# Side-chain swaps in a minibinder against a halobacterial DUF2188 protein

The binder covered an exposed strand edge of a DUF2188 domain-containing protein from Halobacteria, together with the acidic turn following that strand and parts of the neighboring helices. The starting design, an 86-residue minibinder, paired its first strand with this edge and laid its second helix alongside.

Target sequence: MSEEIRCWLVEREYDDKGLVTLTYATPDGESVYRRELAASAASGVTAAKELTPDKLEGVADEETRDRYATEADRTASNYDPDEPI

Starting binder: QGLRFRFPFNQGNLEEIKRALRVFAEQIFRLREEGGEESRAAELRNRLVFVLIFRSVKEEERKSVFDEITKDFSDEQKELLRKALA

Structure prediction before any mutation:
């Protein structure tokens, strides 16, 4: 059983088909989980998710890893992990 | 490919948010004008996205953002957006 890692919301993407994509990153910005939701279902998402490594994908771009690490730190500083956003 | 807008969760890039809000508002207006079942469904989806983006703006900045993005819209267009945000 894989150990869970706390991941923090770092990015939202909106499109004209009514979809919202949420990106959660590990604190070091090295890995992400992306979840696509209908905009009607986007209420009630929380600032953090506990995820096993098998659900995470690596971030290849160094600039992006740095940006996600910075955003994850900001989210962790501003929100409780179960806080609705 | 359709329109996509990506925002850092914590960073306020207000100019990019305003640009996205204007684009979605104009899509709402065009789809409403087209009419028909398919365009009406697309309008509702774009309206919901508009609301989500708008509510990502800090409460104290919302009036200023609304006034700025709608300054060249007709009174009818402004009212449509106000109802969506109510």
């Amino acid at each position: 059983m894989s150990e869970e890692i706390r991941c923090w919301l770092v990015e939202r993407e909106y499109d004209d088909k009514g979809l919202v994509t949420l990106t959660y990153a590990t604190p070091d910005g090295e890995s992400v989980y992306r979840r696509e939701l209908a905009a009607s279902a986007a209420s009630g998402v929380t600032a953090a998710k506990e995820l096993t490594p098998d659900k995470l994908e690596g971030v290849a771009d160094e600039e992006t890893r740095d940006r996600y690490a910075t955003e994850a730190d900001r989210t962790a500083s501003n929100y409780d992990p179960d806080e609705p956003i | 490919q359709g329109l996509r807008f990506r925002f850092p969760f914590n960073q306020g890039n207000l100019e990019e948010i305003k640009r996205a809000l204007r684009v979605f508002a104009e899509q709402i207006f065009r789809l409403r004008e087209e009419g028909g079942e398919e365009s009406r469904a697309a309008e509702l989806r774009n309206r919901l996205v508009f609301v989500l983006i708008f509510r990502s703006v800090k409460e104290e900045e919302r009036k200023s953002v609304f006034d700025e993005i709608t300054k060249d819209f007709s009174d009818e267009q402004k009212e449509l957006l106000r109802k969506a945000l109510a």

All structures and effects on binding were computed predictions, not measurements. Each step altered the running best and was compared with it.

## Step 1: R6G/F7H/P8A

In the binder's strand, R6 formed salt bridges with target E11 and E13, F7 lay against target Y14, and P8 met target E71. The swaps were computed to be unfavorable and were dropped. H7 and A8 kept their predecessors' contacts, but G6 gave up the salt bridges, a plausible cost beside acidic residues.

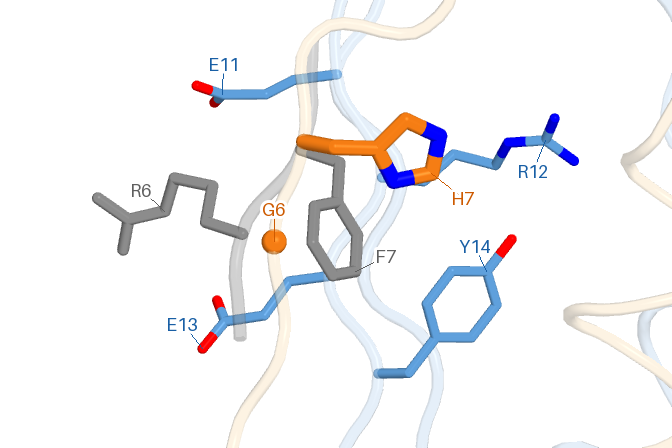
Binder swaps R6G and F7H near target E11, R12, E13 and Y14, with old side chains gray, new ones orange and target residues blue. Dashes in these pictures mark polar contacts in a single prediction; the discussion ignores those that don't recur across predictions.

## Step 2: P8K/I53L

Binder P8 rested on target E71, and I53, in the second helix, on target Y14. This pair came out behind in the prediction. Both contacts persisted, but K8 formed no salt bridge and binder R6 lost its bridge to target E11, so the added charge apparently bought nothing.

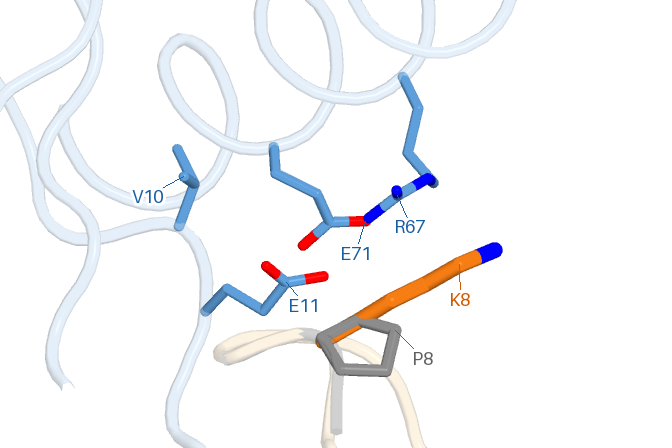
Binder P8K with target V10, E11, R67 and E71.

## Step 3: F7E/F9M/L48W/V49E

Binder F7 and V49 flanked target Y14, L48 touched target S40, and the loop residue F9 nestled among target L9, V10, R12, T75, Y79 and I85. The combination was computed to be strongly unfavorable, and the binder could not be placed reliably. Putting carboxylates into the nonpolar contact around Y14 was one possible cause.

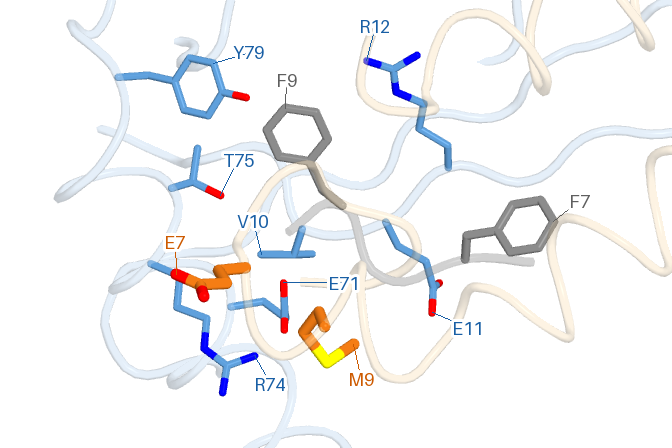
Binder F9M and F7E, overlaid on the earlier pose, with target V10, E11, R12, E71, R74, T75 and Y79.

## Step 4: L3K/F7R

Binder L3 lay against target D16 and hydrogen-bonded to it through the backbone, while F7 paired with target R12 and touched Y14. The variant fell far behind in the prediction, with no dependable binding mode. Arginine at position 7 may have sat poorly near target R12, though L3K could also have contributed.

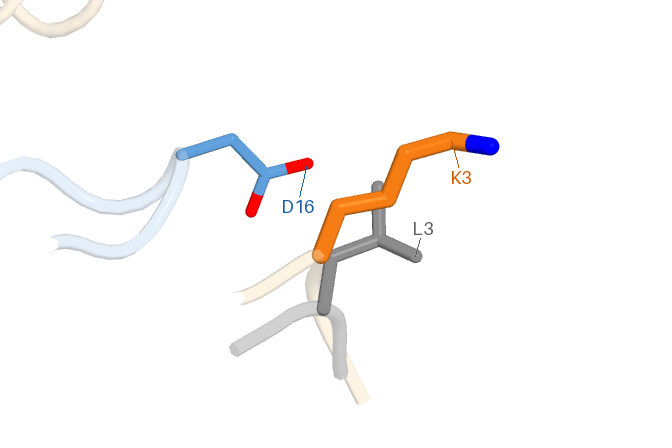
Binder L3K beside target D16.

## Step 5: Q11G

Binder Q11, in the loop after the strand, only grazed target E71 and R74. Its replacement was computed to be favorable and entered the running best. G11 made no lasting contact, so the interface offered no direct explanation; glycine may have eased the loop's backbone geometry.

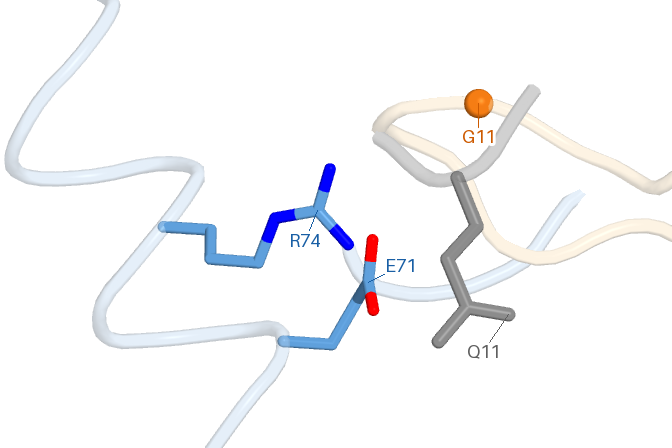
Binder Q11G near target E71 and R74.

## Step 6: N10G/G11Q/N13G

Binder N10 hydrogen-bonded to target E71, T75 and N78 and leaned on R74, whereas loop neighbors G11 and N13 had no persistent partners. The prediction put this variant far behind. None of the new residues engaged the target, suggesting that the loop had lost its anchor, although the helpful glycine at position 11 was also gone.

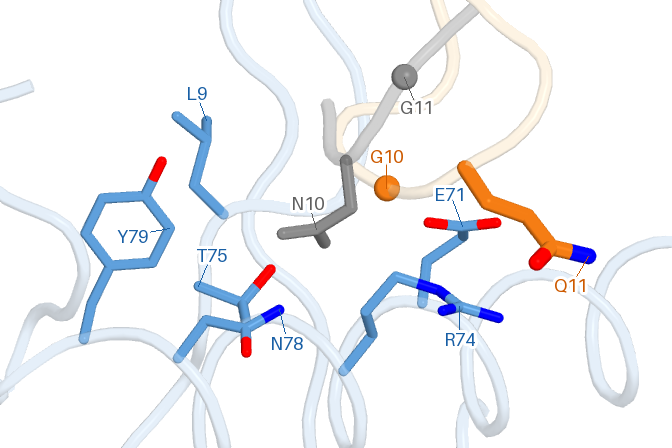
Binder N10G and G11Q with target L9, E71, R74, T75, N78 and Y79.

## Step 7: N10H

This swap altered only binder N10, with its hydrogen bonds to the target helix bearing E71, T75 and N78. It was computed to be strongly unfavorable. H10 kept a backbone bond to target E71 and a bond to T75 but lost the rest. In this loop, with F9 next door, the larger ring apparently could not reproduce the asparagine's network.

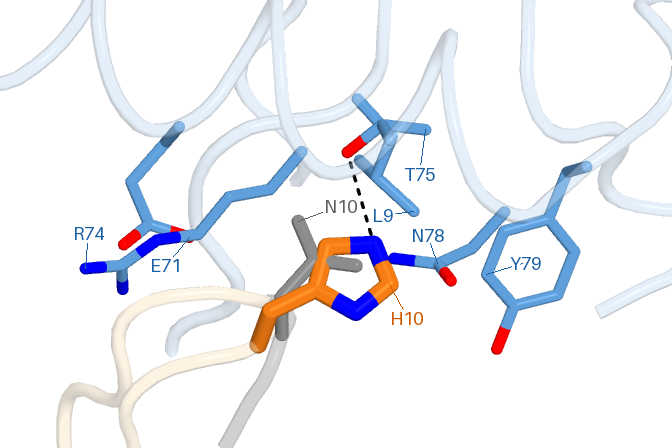
Binder N10H with target L9, E71, R74, T75, N78 and Y79.

## Step 8: R45W/V49H

On the binder's second helix, R45 touched target K17, and V49 sat against target Y14 and G18. The pair came out far behind in the prediction, which found no trustworthy placement. Bulky rings may have crowded the target's turn, but neither swap was tested alone.

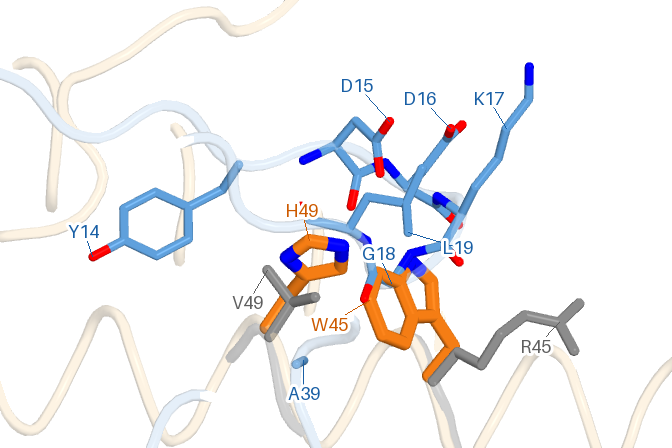
Binder V49H and R45W, overlaid on the earlier pose, with target Y14 through L19 and A39.

## Step 9: F9R/S56Y

Binder F9 occupied the largely nonpolar patch around target L9, Y79 and I85, while helical S56 brushed target R12 and Y14. The swaps were computed to be highly unfavorable. R9 hydrogen-bonded to target T75, and Y56 to target R12 and Y14, yet binder N10 lost its bonds to target E71. A charge in that patch may have unsettled the loop.

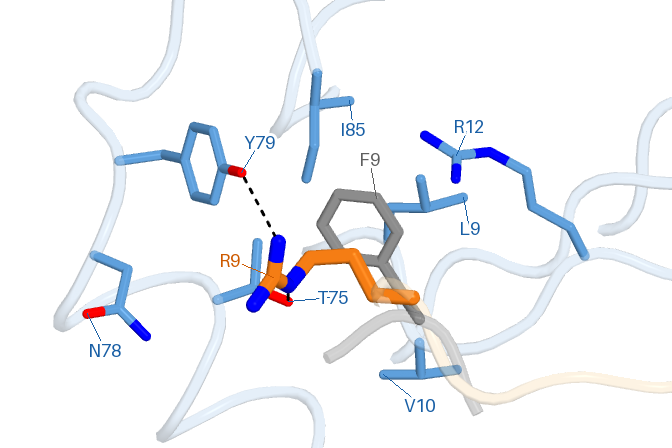
Binder F9R with target L9, V10, R12, T75, N78, Y79 and I85.

## Step 10: G2A/Q27R/N46E

Binder G2, Q27 in the first helix and N46 in the second each made only glancing contact with target D16. The result trailed far behind in the prediction. R27 gained a salt bridge to D16, but E46 pressed against that same aspartate, and repulsion plausibly outweighed the gain.

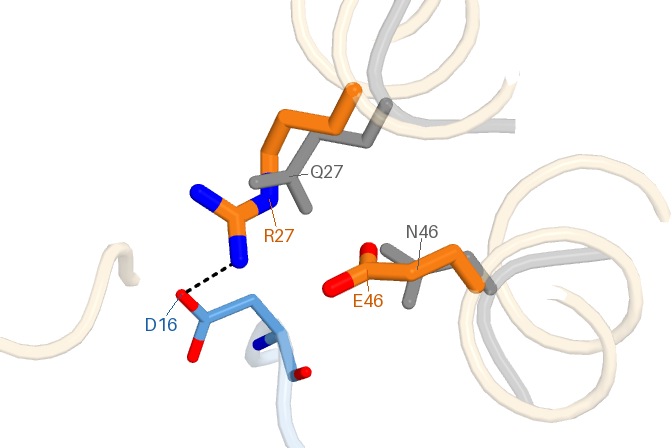
Binder Q27R and N46E around target D16.

## Step 11: L48A/L52F

Binder L48 touched target S40, and L52, one helical turn along, touched target A39 and A42. These swaps were computed to be unfavorable. A48 reached target A39 and S40, while F52 left A39 for target Y14 and V20. The larger ring may have shifted the fit, since binder R6 also lost its bridge to target E11.

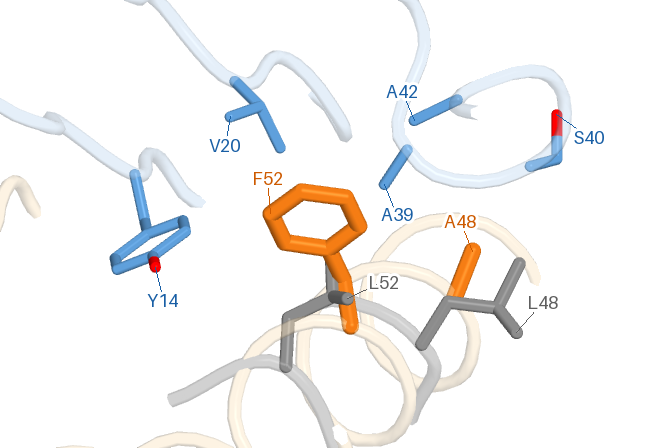
Binder L52F and L48A with target Y14, V20, A39, S40 and A42.

## Step 12: F9V/N10H/V49I

Binder F9 and N10 held the loop against the target's strand and helix, and V49 contacted target Y14 and G18. Together the swaps came out ahead in the prediction and were carried forward. V9 retained target L9, V10 and I85 but left T75 and Y79, both of which H10 touched. I49 additionally reached target A39. Since N10H alone had fared badly, the smaller valine may have made room for histidine, although V49I could share the credit.

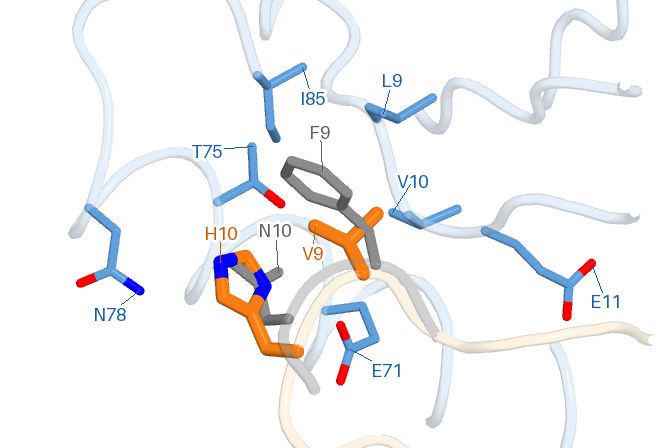
Binder F9V and N10H with target L9, V10, E11, E71, T75, N78 and I85.

## Step 13: F5Y/H10F/L48I

Binder F5 paired through its backbone with target Y14, H10 lay along the target helix from E71 to Y79, and L48 met target S40. The set was computed to be strongly unfavorable. Y5 preserved the pairing and I48 moved to target A39. F10 lost target E71, its backbone bonding to R74 instead, perhaps because a wholly nonpolar ring suited this polar surface poorly.

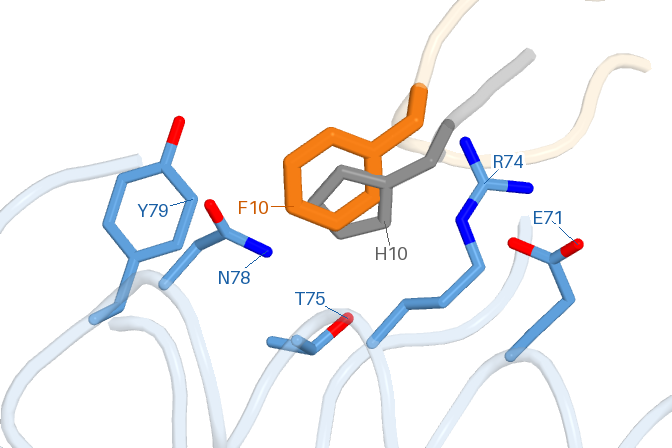
Binder H10F with target E71, R74, T75, N78 and Y79.

## Step 14: R4K/P8L/Q27R/L48A

Binder R4 touched target E13, P8 touched E71, Q27 skimmed D16 and L48 met S40. The prediction placed this variant ahead, making it the running best. K4 stayed on target E13, L8 spread across target E11, Y68 and E71, and A48 met target A39. R27 formed a salt bridge to target D16, this time without E46 nearby. Broader packing and charge pairing were both plausible contributors.

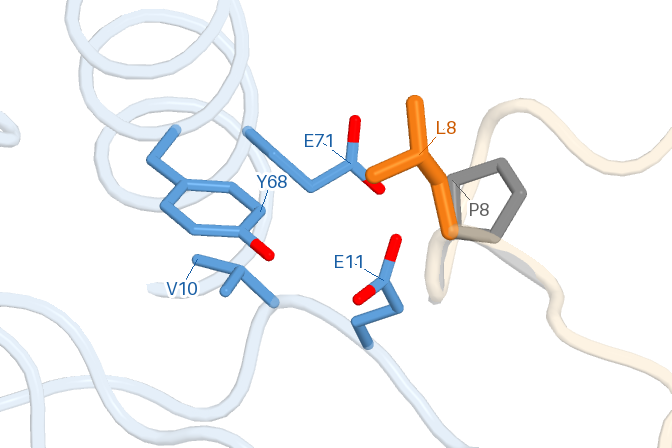
Binder P8L with target V10, E11, Y68 and E71.

## Step 15: R6K/L8N/R45L/I49L

Binder R6 bridged to target E11 and E13, L8 reached target Y68, R45 bonded to the backbone of target K17, and I49 touched target Y14. The swaps were computed to be strongly unfavorable. Each of those interactions disappeared, as did the binder loop's hydrogen bonds to target E71. New bonds, including one from N8 to target R67, apparently could not compensate.

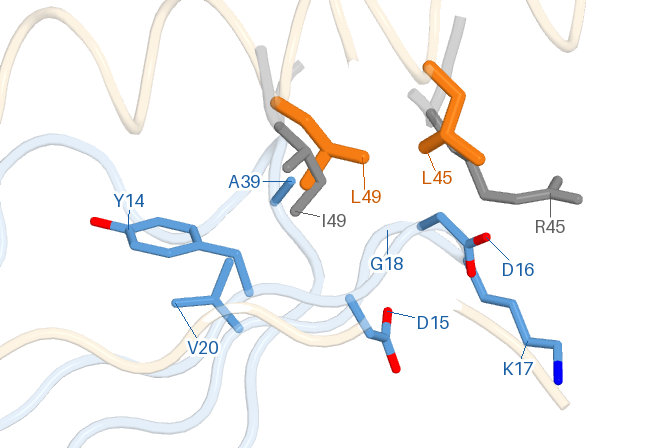
Binder I49L and R45L with target Y14 through G18, V20 and A39.

## Step 16: K4R/F5V/L8Y/G11H

Binder K4 lay on target E13, F5 paired with target Y14, L8 contacted target E11, Y68 and E71, and G11 skirted E71. This variant came out far behind in the prediction. R4 moved to target D15, V5 kept the pairing, and H11 found no partner. Y8 bonded to target R67 but left E11 and Y68. Losing the leucine's fit or the glycine's flexibility may have been responsible.

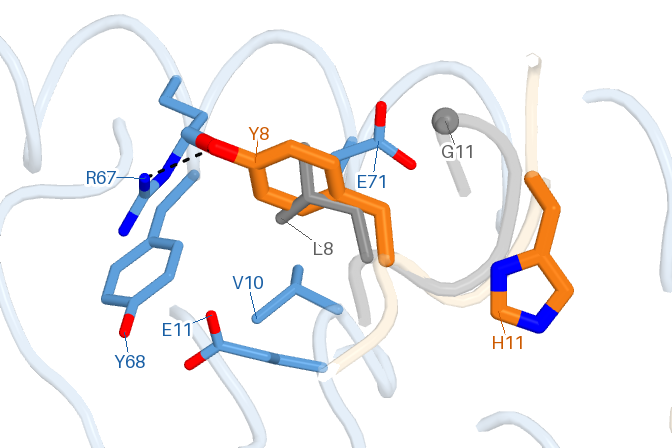
Binder L8Y and G11H with target V10, E11, R67, Y68 and E71.

## Step 17: N13T/S56R

Binder N13 had no stable contact, and S56 only brushed target R12 and Y14. The pair was computed to be favorable and was retained. T13 remained unengaged, while R56 lay against target Y14. That packing may have offset R56's proximity to the like-charged target R12, though an indirect effect of T13 remained possible.

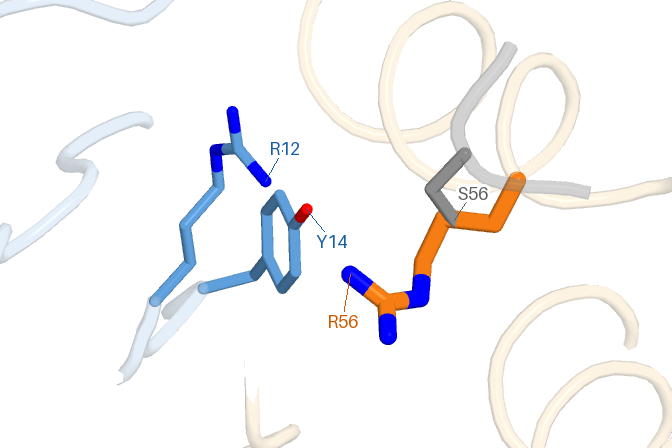
Binder S56R with target R12 and Y14.

## Step 18: R6G/L8K/R56A

Binder R6 formed a salt bridge with target E13, L8 contacted target E11, R67, Y68 and E71, and R56 rested on target Y14. The prediction left this variant far behind and could not position it with confidence. Stripping away R6 and R56 while putting a lysine near target R67 probably removed too much support.

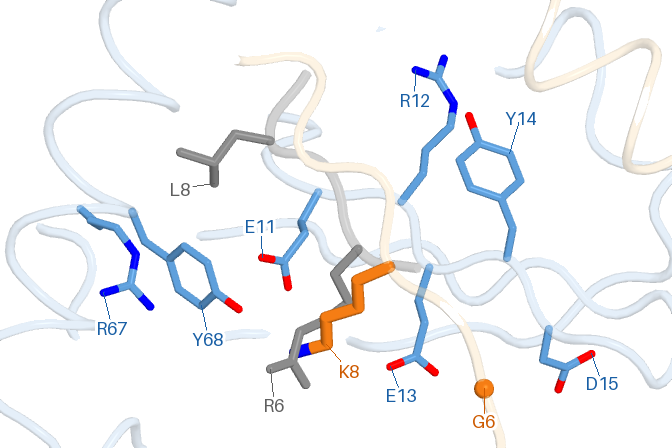
Binder L8K and R6G, overlaid on the earlier pose, with target E11 through D15, R67 and Y68.

## The final design

The best design overall emerged from step 17 and carried R4K/P8L/F9V/N10H/Q11G/N13T/Q27R/L48A/V49I/S56R. It came out far ahead of the starting binder in the prediction, with a confidently modelled interface.

Final binder: QGLKFRFLVHGGTLEEIKRALRVFAERIFRLREEGGEESRAAELRNRAIFVLIFRRVKEEERKSVFDEITKDFSDEQKELLRKALA

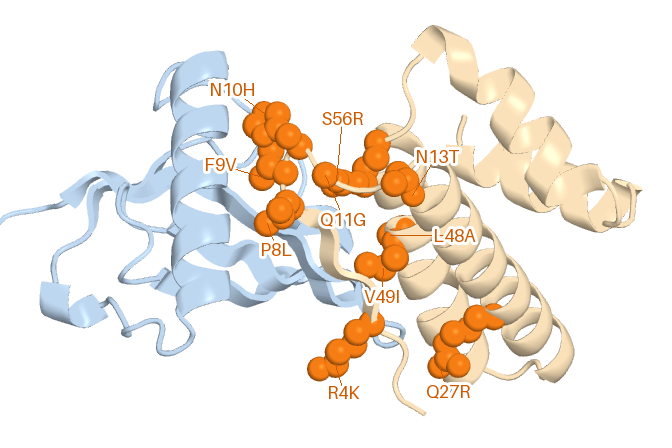
The final complex, with the target pale blue, the binder pale orange and side chains that differ from the start as orange spheres.

## What the target wanted from a binder

The predictions favored backbone pairing of binder positions 3, 5, 7 and 9 with target D16, Y14, R12 and V10. Along that strand they preferred arginine at 6, facing target E11 and E13, and leucine at 8, reaching target Y68. In the loop, they favored a small nonpolar residue at 9 together with histidine at 10, against target E71 through N78, followed by glycine at 11. Target Y14 was best surrounded by binder F7, I49, L52, I53 and the long side chain of R56, and the turn at target D16 and K17 by hydrogen-bond donors R27, R45 and N46.

Predicted binding suffered in variants with a charge at binder position 7 or 9, an acid beside target D16, a charged or polar residue at 49, no arginine at 6, or histidine at 10 beside F9. Only Q11G and N10H were tested alone, so most of these preferences were inferred from combinations.